Researcher: The target is a putative bacterial toxin of the PIN family, or possibly one domain of it.

Target sequence: MIKIILDSNVIISGIVFGGKPRELLSHIVEGRLTLYLSKFIVDEILEILKRKFKYTQPMLFAVETELLSISVIIEPDNEINYIADDEDDNKILECAVSGGCDYIISGDHHLLSIAKYESIEIKSVSDFLDTI

Starting nanobody, numbered sequentially along the chain: QVQLVESGGGLVQPGGSLRLSCAASGFTVRDYDMAWFRQAPGKEREGVSWLEWFPSAKTYVDSVKDRFTISRHNANNTVYLQMNMLKPEDTAIYYCAASDEYSFDFDESFVEYWGQGTQVTVSS

Where does the nanobody sit?

Modeller: On a mostly helical surface, including target Ile15, Arg22, Leu25, Val29 and the stretch from Met59 to Ile70. All structures and binding effects here are computed predictions rather than measurements.

Researcher: The first candidate combines Asp31Thr in CDR1 with Asp100Ser in CDR3. Both aspartates hydrogen-bond to target Arg22 through their backbones; Asp31 also rests against it and bonds to target Ser26. Is binding predicted to strengthen or weaken?

Modeller: To strengthen, so this becomes the baseline. The Arg22 contacts survive, while the Ser26 bond goes. Neither aspartate forms a salt bridge, so shedding unpaired charge may help, though neither swap can be credited alone.

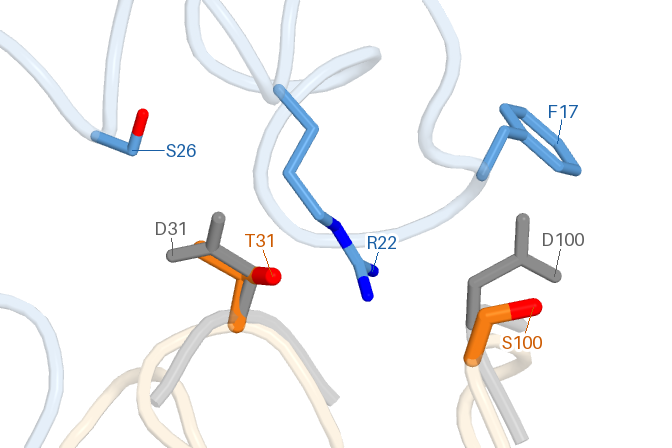
Asp31Thr and Asp100Ser near target Phe17, Arg22 and Ser26, with old side chains gray, new ones orange and target residues blue. Throughout, dashed lines are the polar contacts of just the one model drawn; the description keeps to bonds found in a majority of the models.

Researcher: Trp53 in CDR2 lies against target Ile15, Arg22 and Leu25 and hydrogen-bonds to the Ile15 backbone. What would you expect from Trp53Tyr?

Modeller: Probably much weaker binding, with no reliable docked arrangement. Tyrosine likely cannot reproduce the indole's broad surface and well-placed NH donor.

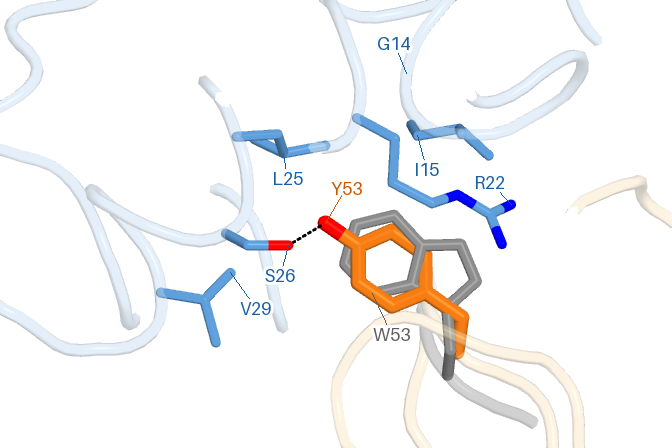
Trp53Tyr among target Gly14, Ile15, Arg22 and Leu25.

Researcher: In CDR3, Tyr102 touches target Tyr55, and Phe104 touches target Thr56. How do Tyr102His and Phe104Trp affect the grip?

Modeller: The predicted grip is essentially unchanged, so the baseline stays. His102 grazes target Val16 and Tyr55, Trp104 meets Tyr55 and Met59, and binder Arg30 pairs with target Glu66. These gains may offset looser packing at 102.

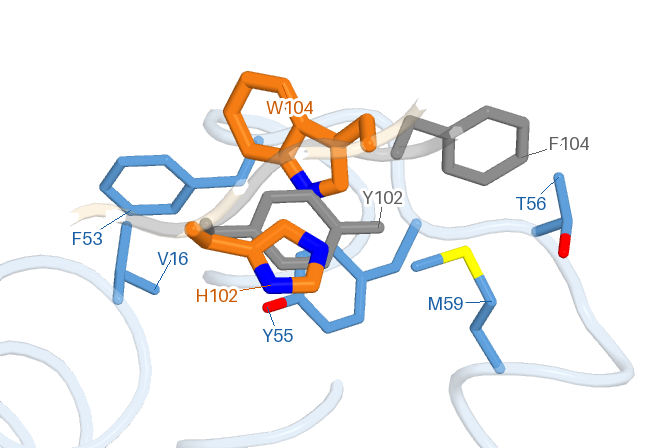
Tyr102His and Phe104Trp near target Val16, Tyr55, Thr56 and Met59.

Researcher: Phe54 in CDR2 nestles among target Ile15, Val29, Glu66, Leu67 and Ile70. Is Phe54His predicted to strengthen or weaken binding?

Modeller: To weaken it sharply, leaving the binder's placement uncertain. A smaller, polar ring presumably suits this largely hydrophobic patch poorly.

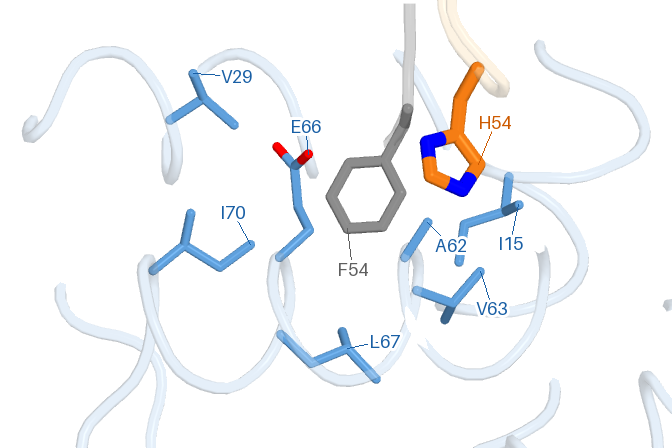
Phe54His beside target Ile15, Val29, Leu67 and Ile70.

Researcher: What would you expect from Tyr102Phe, which removes the hydroxyl from the ring touching target Tyr55?

Modeller: Probably nothing, and the tyrosine stays. Phe102 makes no lasting contact, suggesting that this packing contributes little.

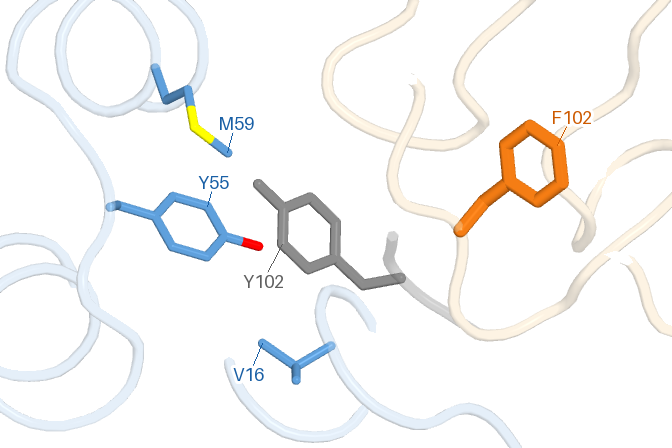
Tyr102Phe near target Val16, Tyr55 and Met59.

Researcher: The backbone of Ser56 in CDR2 bonds to target Glu66. Does Ser56Arg, with Tyr102Val replacing the ring against target Tyr55, alter the grip?

Modeller: Not appreciably in the prediction, so neither is kept. Arg56 touches target Val29 and forms a salt bridge with Glu66, while Val102 skims Tyr55 and Met59. Binder Arg30 pairs with target Glu30 but approaches the like-charged Arg32. Exposed salt bridges often yield little, since water competes for the charges.

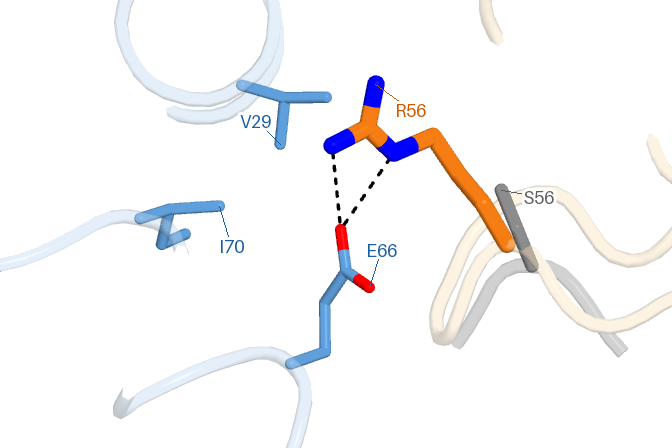
Ser56Arg near target Val29, Glu66 and Ile70.

Researcher: Ser56Lys, Tyr102Met and Phe104Asn change the residues contacting target Glu66, Tyr55 and Thr56, respectively. Is binding predicted to be stronger or weaker?

Modeller: Far weaker, with no convincing complex. Positions 56 and 102 tolerate other swaps, so losing the aromatic at 104 is a plausible but unisolated cause.

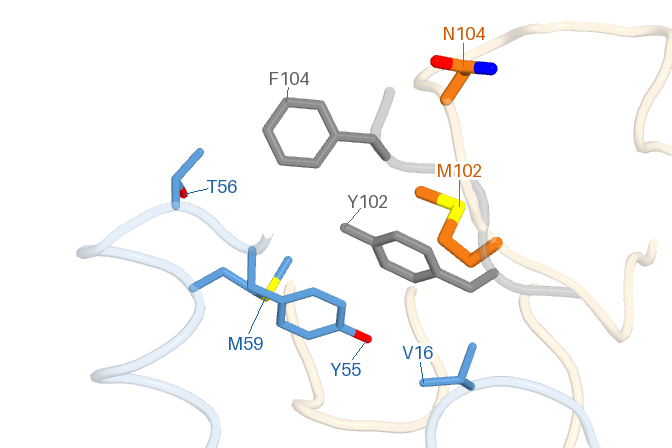
Tyr102Met and Phe104Asn near target Val16, Tyr55, Thr56 and Met59.

Researcher: Neither Asp33 in CDR1 nor Ala57 in CDR2 steadily touches the target. What would you expect from Asp33Asn with Ala57Ile?

Modeller: Probably stronger binding, and both enter the baseline. Ile57 reaches target Met59 and Ala62, while Asn33 still lacks a stable contact. Added hydrophobic packing is a likely reason, although removing the charge could also matter.

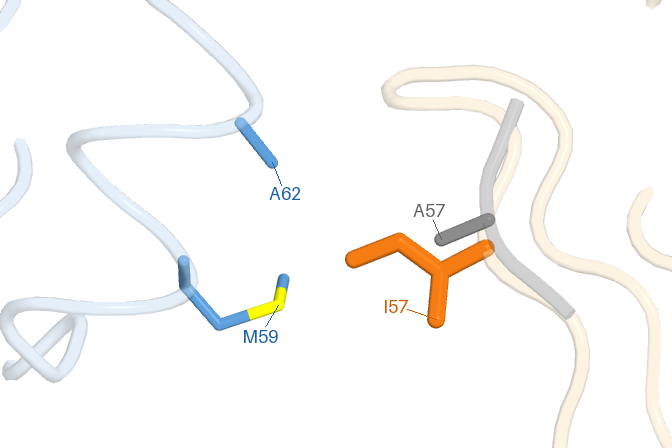
Ala57Ile beside target Met59 and Ala62.

Researcher: Pro55 in CDR2 sits against target Met59, Ala62 and Val63. Does Pro55Ala tighten or loosen the grip?

Modeller: It tightens the predicted grip greatly and is carried forward. Ala55 keeps Ala62 and Val63, and binder Phe54 gains target Leu25, although Ser56 loses its bond to Glu66. Removing proline's rigid ring may let the loop seat Phe54 better.

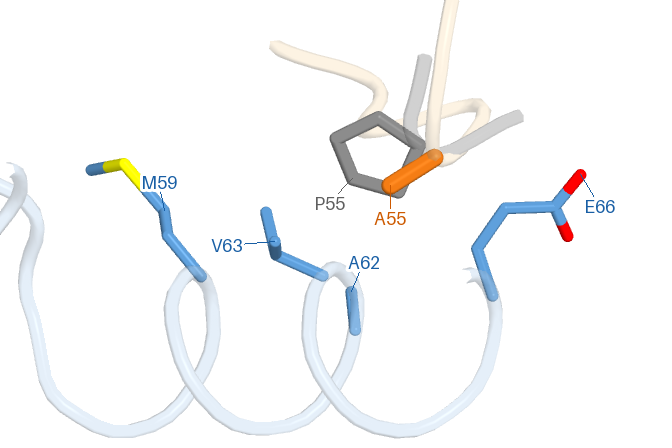
Pro55Ala beside target Met59, Ala62, Val63 and Glu66.

Researcher: Ser100 bonds to target Arg22 through its backbone, and Phe104 now touches target Met59. Are Ser100Ile and Phe104Trp predicted to strengthen or weaken binding?

Modeller: Neither, so the baseline stands. Ile100 retains the bond, which needs no particular side chain. Trp104 adds target Tyr55 without evident benefit.

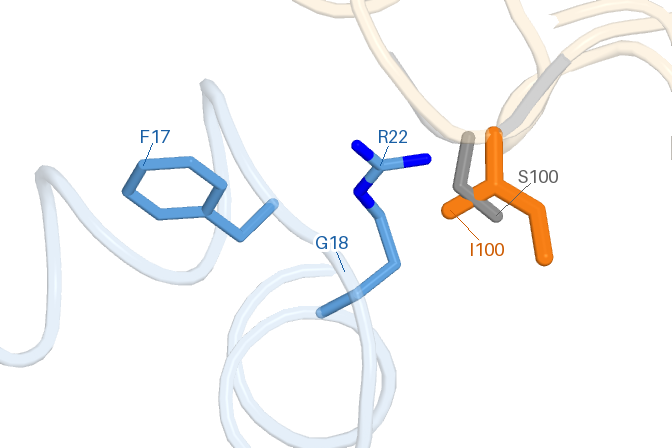
Ser100Ile near target Phe17, Gly18 and Arg22.

Researcher: Glu52 in CDR2 brushes target Ile15, while Trp53 bonds to it and contacts Arg22 and Leu25. What would you expect from Glu52Met with Trp53Leu?

Modeller: Probably a severe weakening; no dependable binding position emerges. Given the Trp53Tyr result, losing the indole is the likelier cause, but Met52 may contribute.

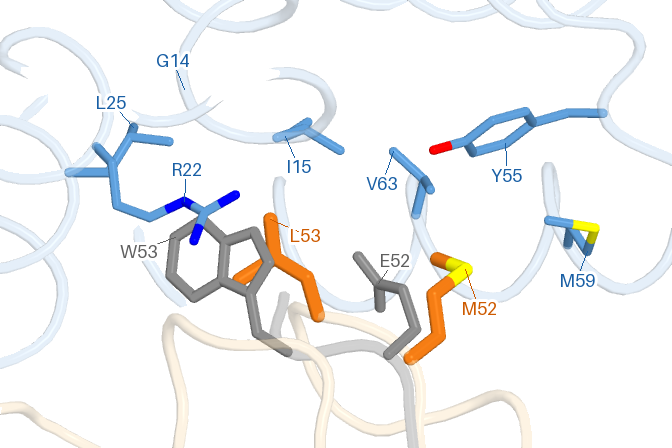
Glu52Met and Trp53Leu near target Ile15, Arg22, Leu25 and Met59.

Researcher: Phe54 now contacts target Leu25 alongside its earlier partners. What does Phe54Ala do to the grip?

Modeller: It weakens the predicted grip drastically, and the docking becomes unreliable. A methyl group presumably leaves the hydrophobic patch unfilled.

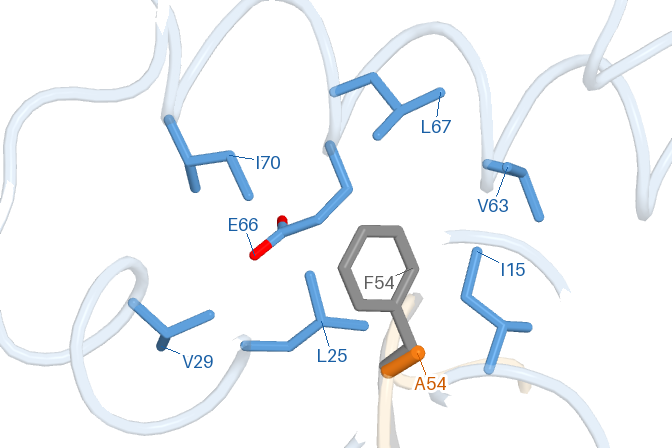
Phe54Ala among target Ile15, Leu25, Val29, Leu67 and Ile70.

Researcher: Ser100 has its backbone bond to target Arg22, and Tyr102 now just grazes target Val16. Are Ser100Ala and Tyr102Phe predicted to strengthen or weaken binding?

Modeller: Neither, and they are not kept. Both contacts persist, though binder Phe54 loses target Val29. The two hydroxyls seem dispensable here.

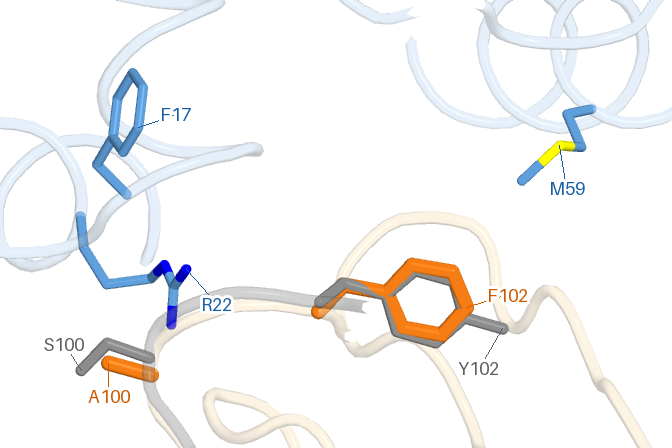
Ser100Ala and Tyr102Phe near target Phe17, Arg22 and Met59.

Researcher: Glu52 only brushes target Ile15, while Lys58 in CDR2 and Phe110 in CDR3 have no regular contact. What would you expect from Glu52Leu, Lys58Thr and Phe110Ile?

Modeller: Probably stronger binding, making this the baseline. Leu52 lightly touches target Tyr55 and Met59; the other two still make no steady contact. Binder Trp53 gains packing and a hydrogen bond at target Gly14, and binder Arg30 switches from target Glu66 to Glu30. Binder Ala55 and Phe104 lose target Val63 and Met59, respectively. The loop may settle better, but the contacts single out no swap.

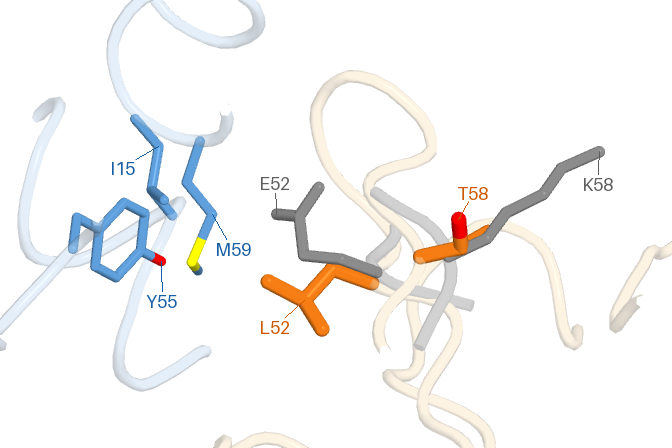
Glu52Leu and Lys58Thr near target Ile15, Tyr55 and Met59.

Researcher: In CDR1, Arg30 pairs with target Glu30, and Thr31 rests against and bonds to target Arg22. How do Arg30Ser and Thr31Arg affect the grip?

Modeller: The modelled grip is essentially unchanged, so the baseline holds. Ser30 disengages, while Arg31 takes over the salt bridge, touches target Ser26 and keeps the backbone bond. Binder Ser100 loses a bond to target Phe17. Relocating the charge appears to be an even trade.

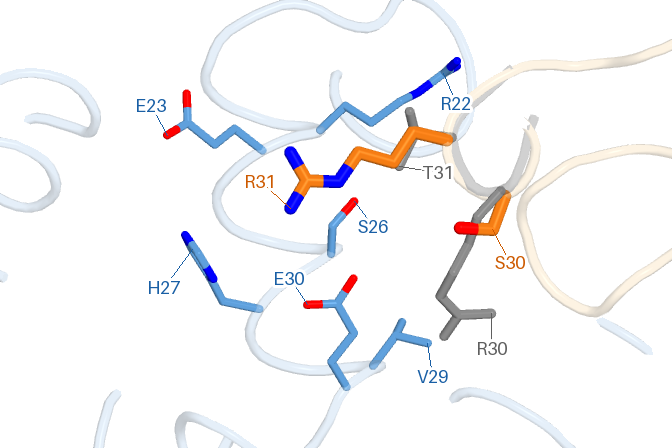
Arg30Ser and Thr31Arg near target Arg22, Ser26 and Glu30.

Researcher: Trp53 bonds to the target's Gly14 and Ile15 backbones, and Phe54 covers the patch around target Leu25, Leu67 and Ile70. Are Trp53Leu and Phe54Met predicted to strengthen or weaken binding?

Modeller: To weaken it greatly, with no trustworthy complex. Both replacements are hydrophobic, so ring shape and the indole's hydrogen bonding likely matter too.

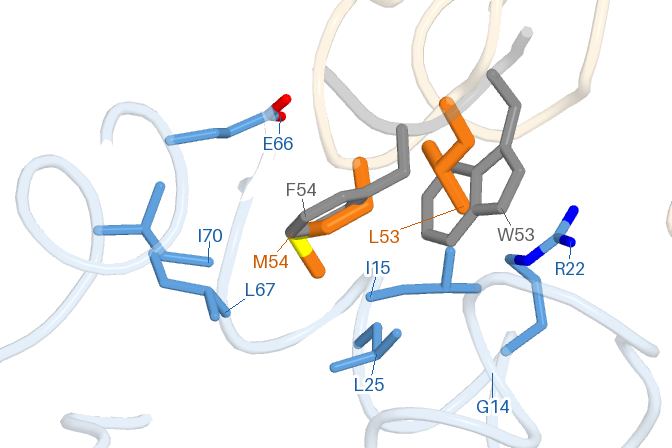
Trp53Leu and Phe54Met among target Gly14, Ile15, Leu25, Leu67 and Ile70.

Researcher: Which design is best overall?

Modeller: The one carrying Asp31Thr, Asp33Asn, Glu52Leu, Pro55Ala, Ala57Ile, Lys58Thr, Asp100Ser and Phe110Ile. It is predicted to bind far better than the start, with a confidently modelled interface.

Final sequence: QVQLVESGGGLVQPGGSLRLSCAASGFTVRTYNMAWFRQAPGKEREGVSWLLWFASITTYVDSVKDRFTISRHNANNTVYLQMNMLKPEDTAIYYCAASSEYSFDFDESIVEYWGQGTQVTVSS

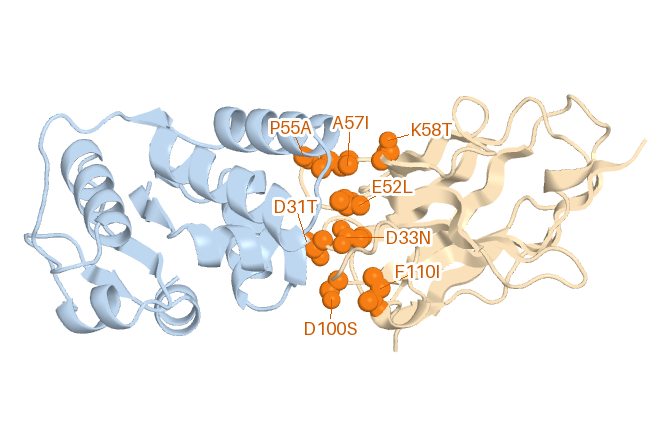
The final complex, with the target pale blue, the binder pale orange and side chains differing from the start as orange spheres.

Researcher: What does this target want from a binder?

Modeller: The predictions favor an aromatic pair in CDR2: Trp53 bonding to the target's Gly14 and Ile15 backbones, and Phe54 filling the neighbouring hydrophobic patch. Every candidate replacing either fares far worse. They favor alanine over proline at binder position 55 and, less certainly, isoleucine at 57 against target Met59 and Ala62.

Binder positions 31 and 100 hold target Arg22 through their backbones and accept different side chains, though the design fares better without the aspartate pair. Position 102 is permissive, while 104 is safest kept aromatic. Avoid trading the central rings for smaller or more polar groups, and expect little from extra salt bridges at the rim.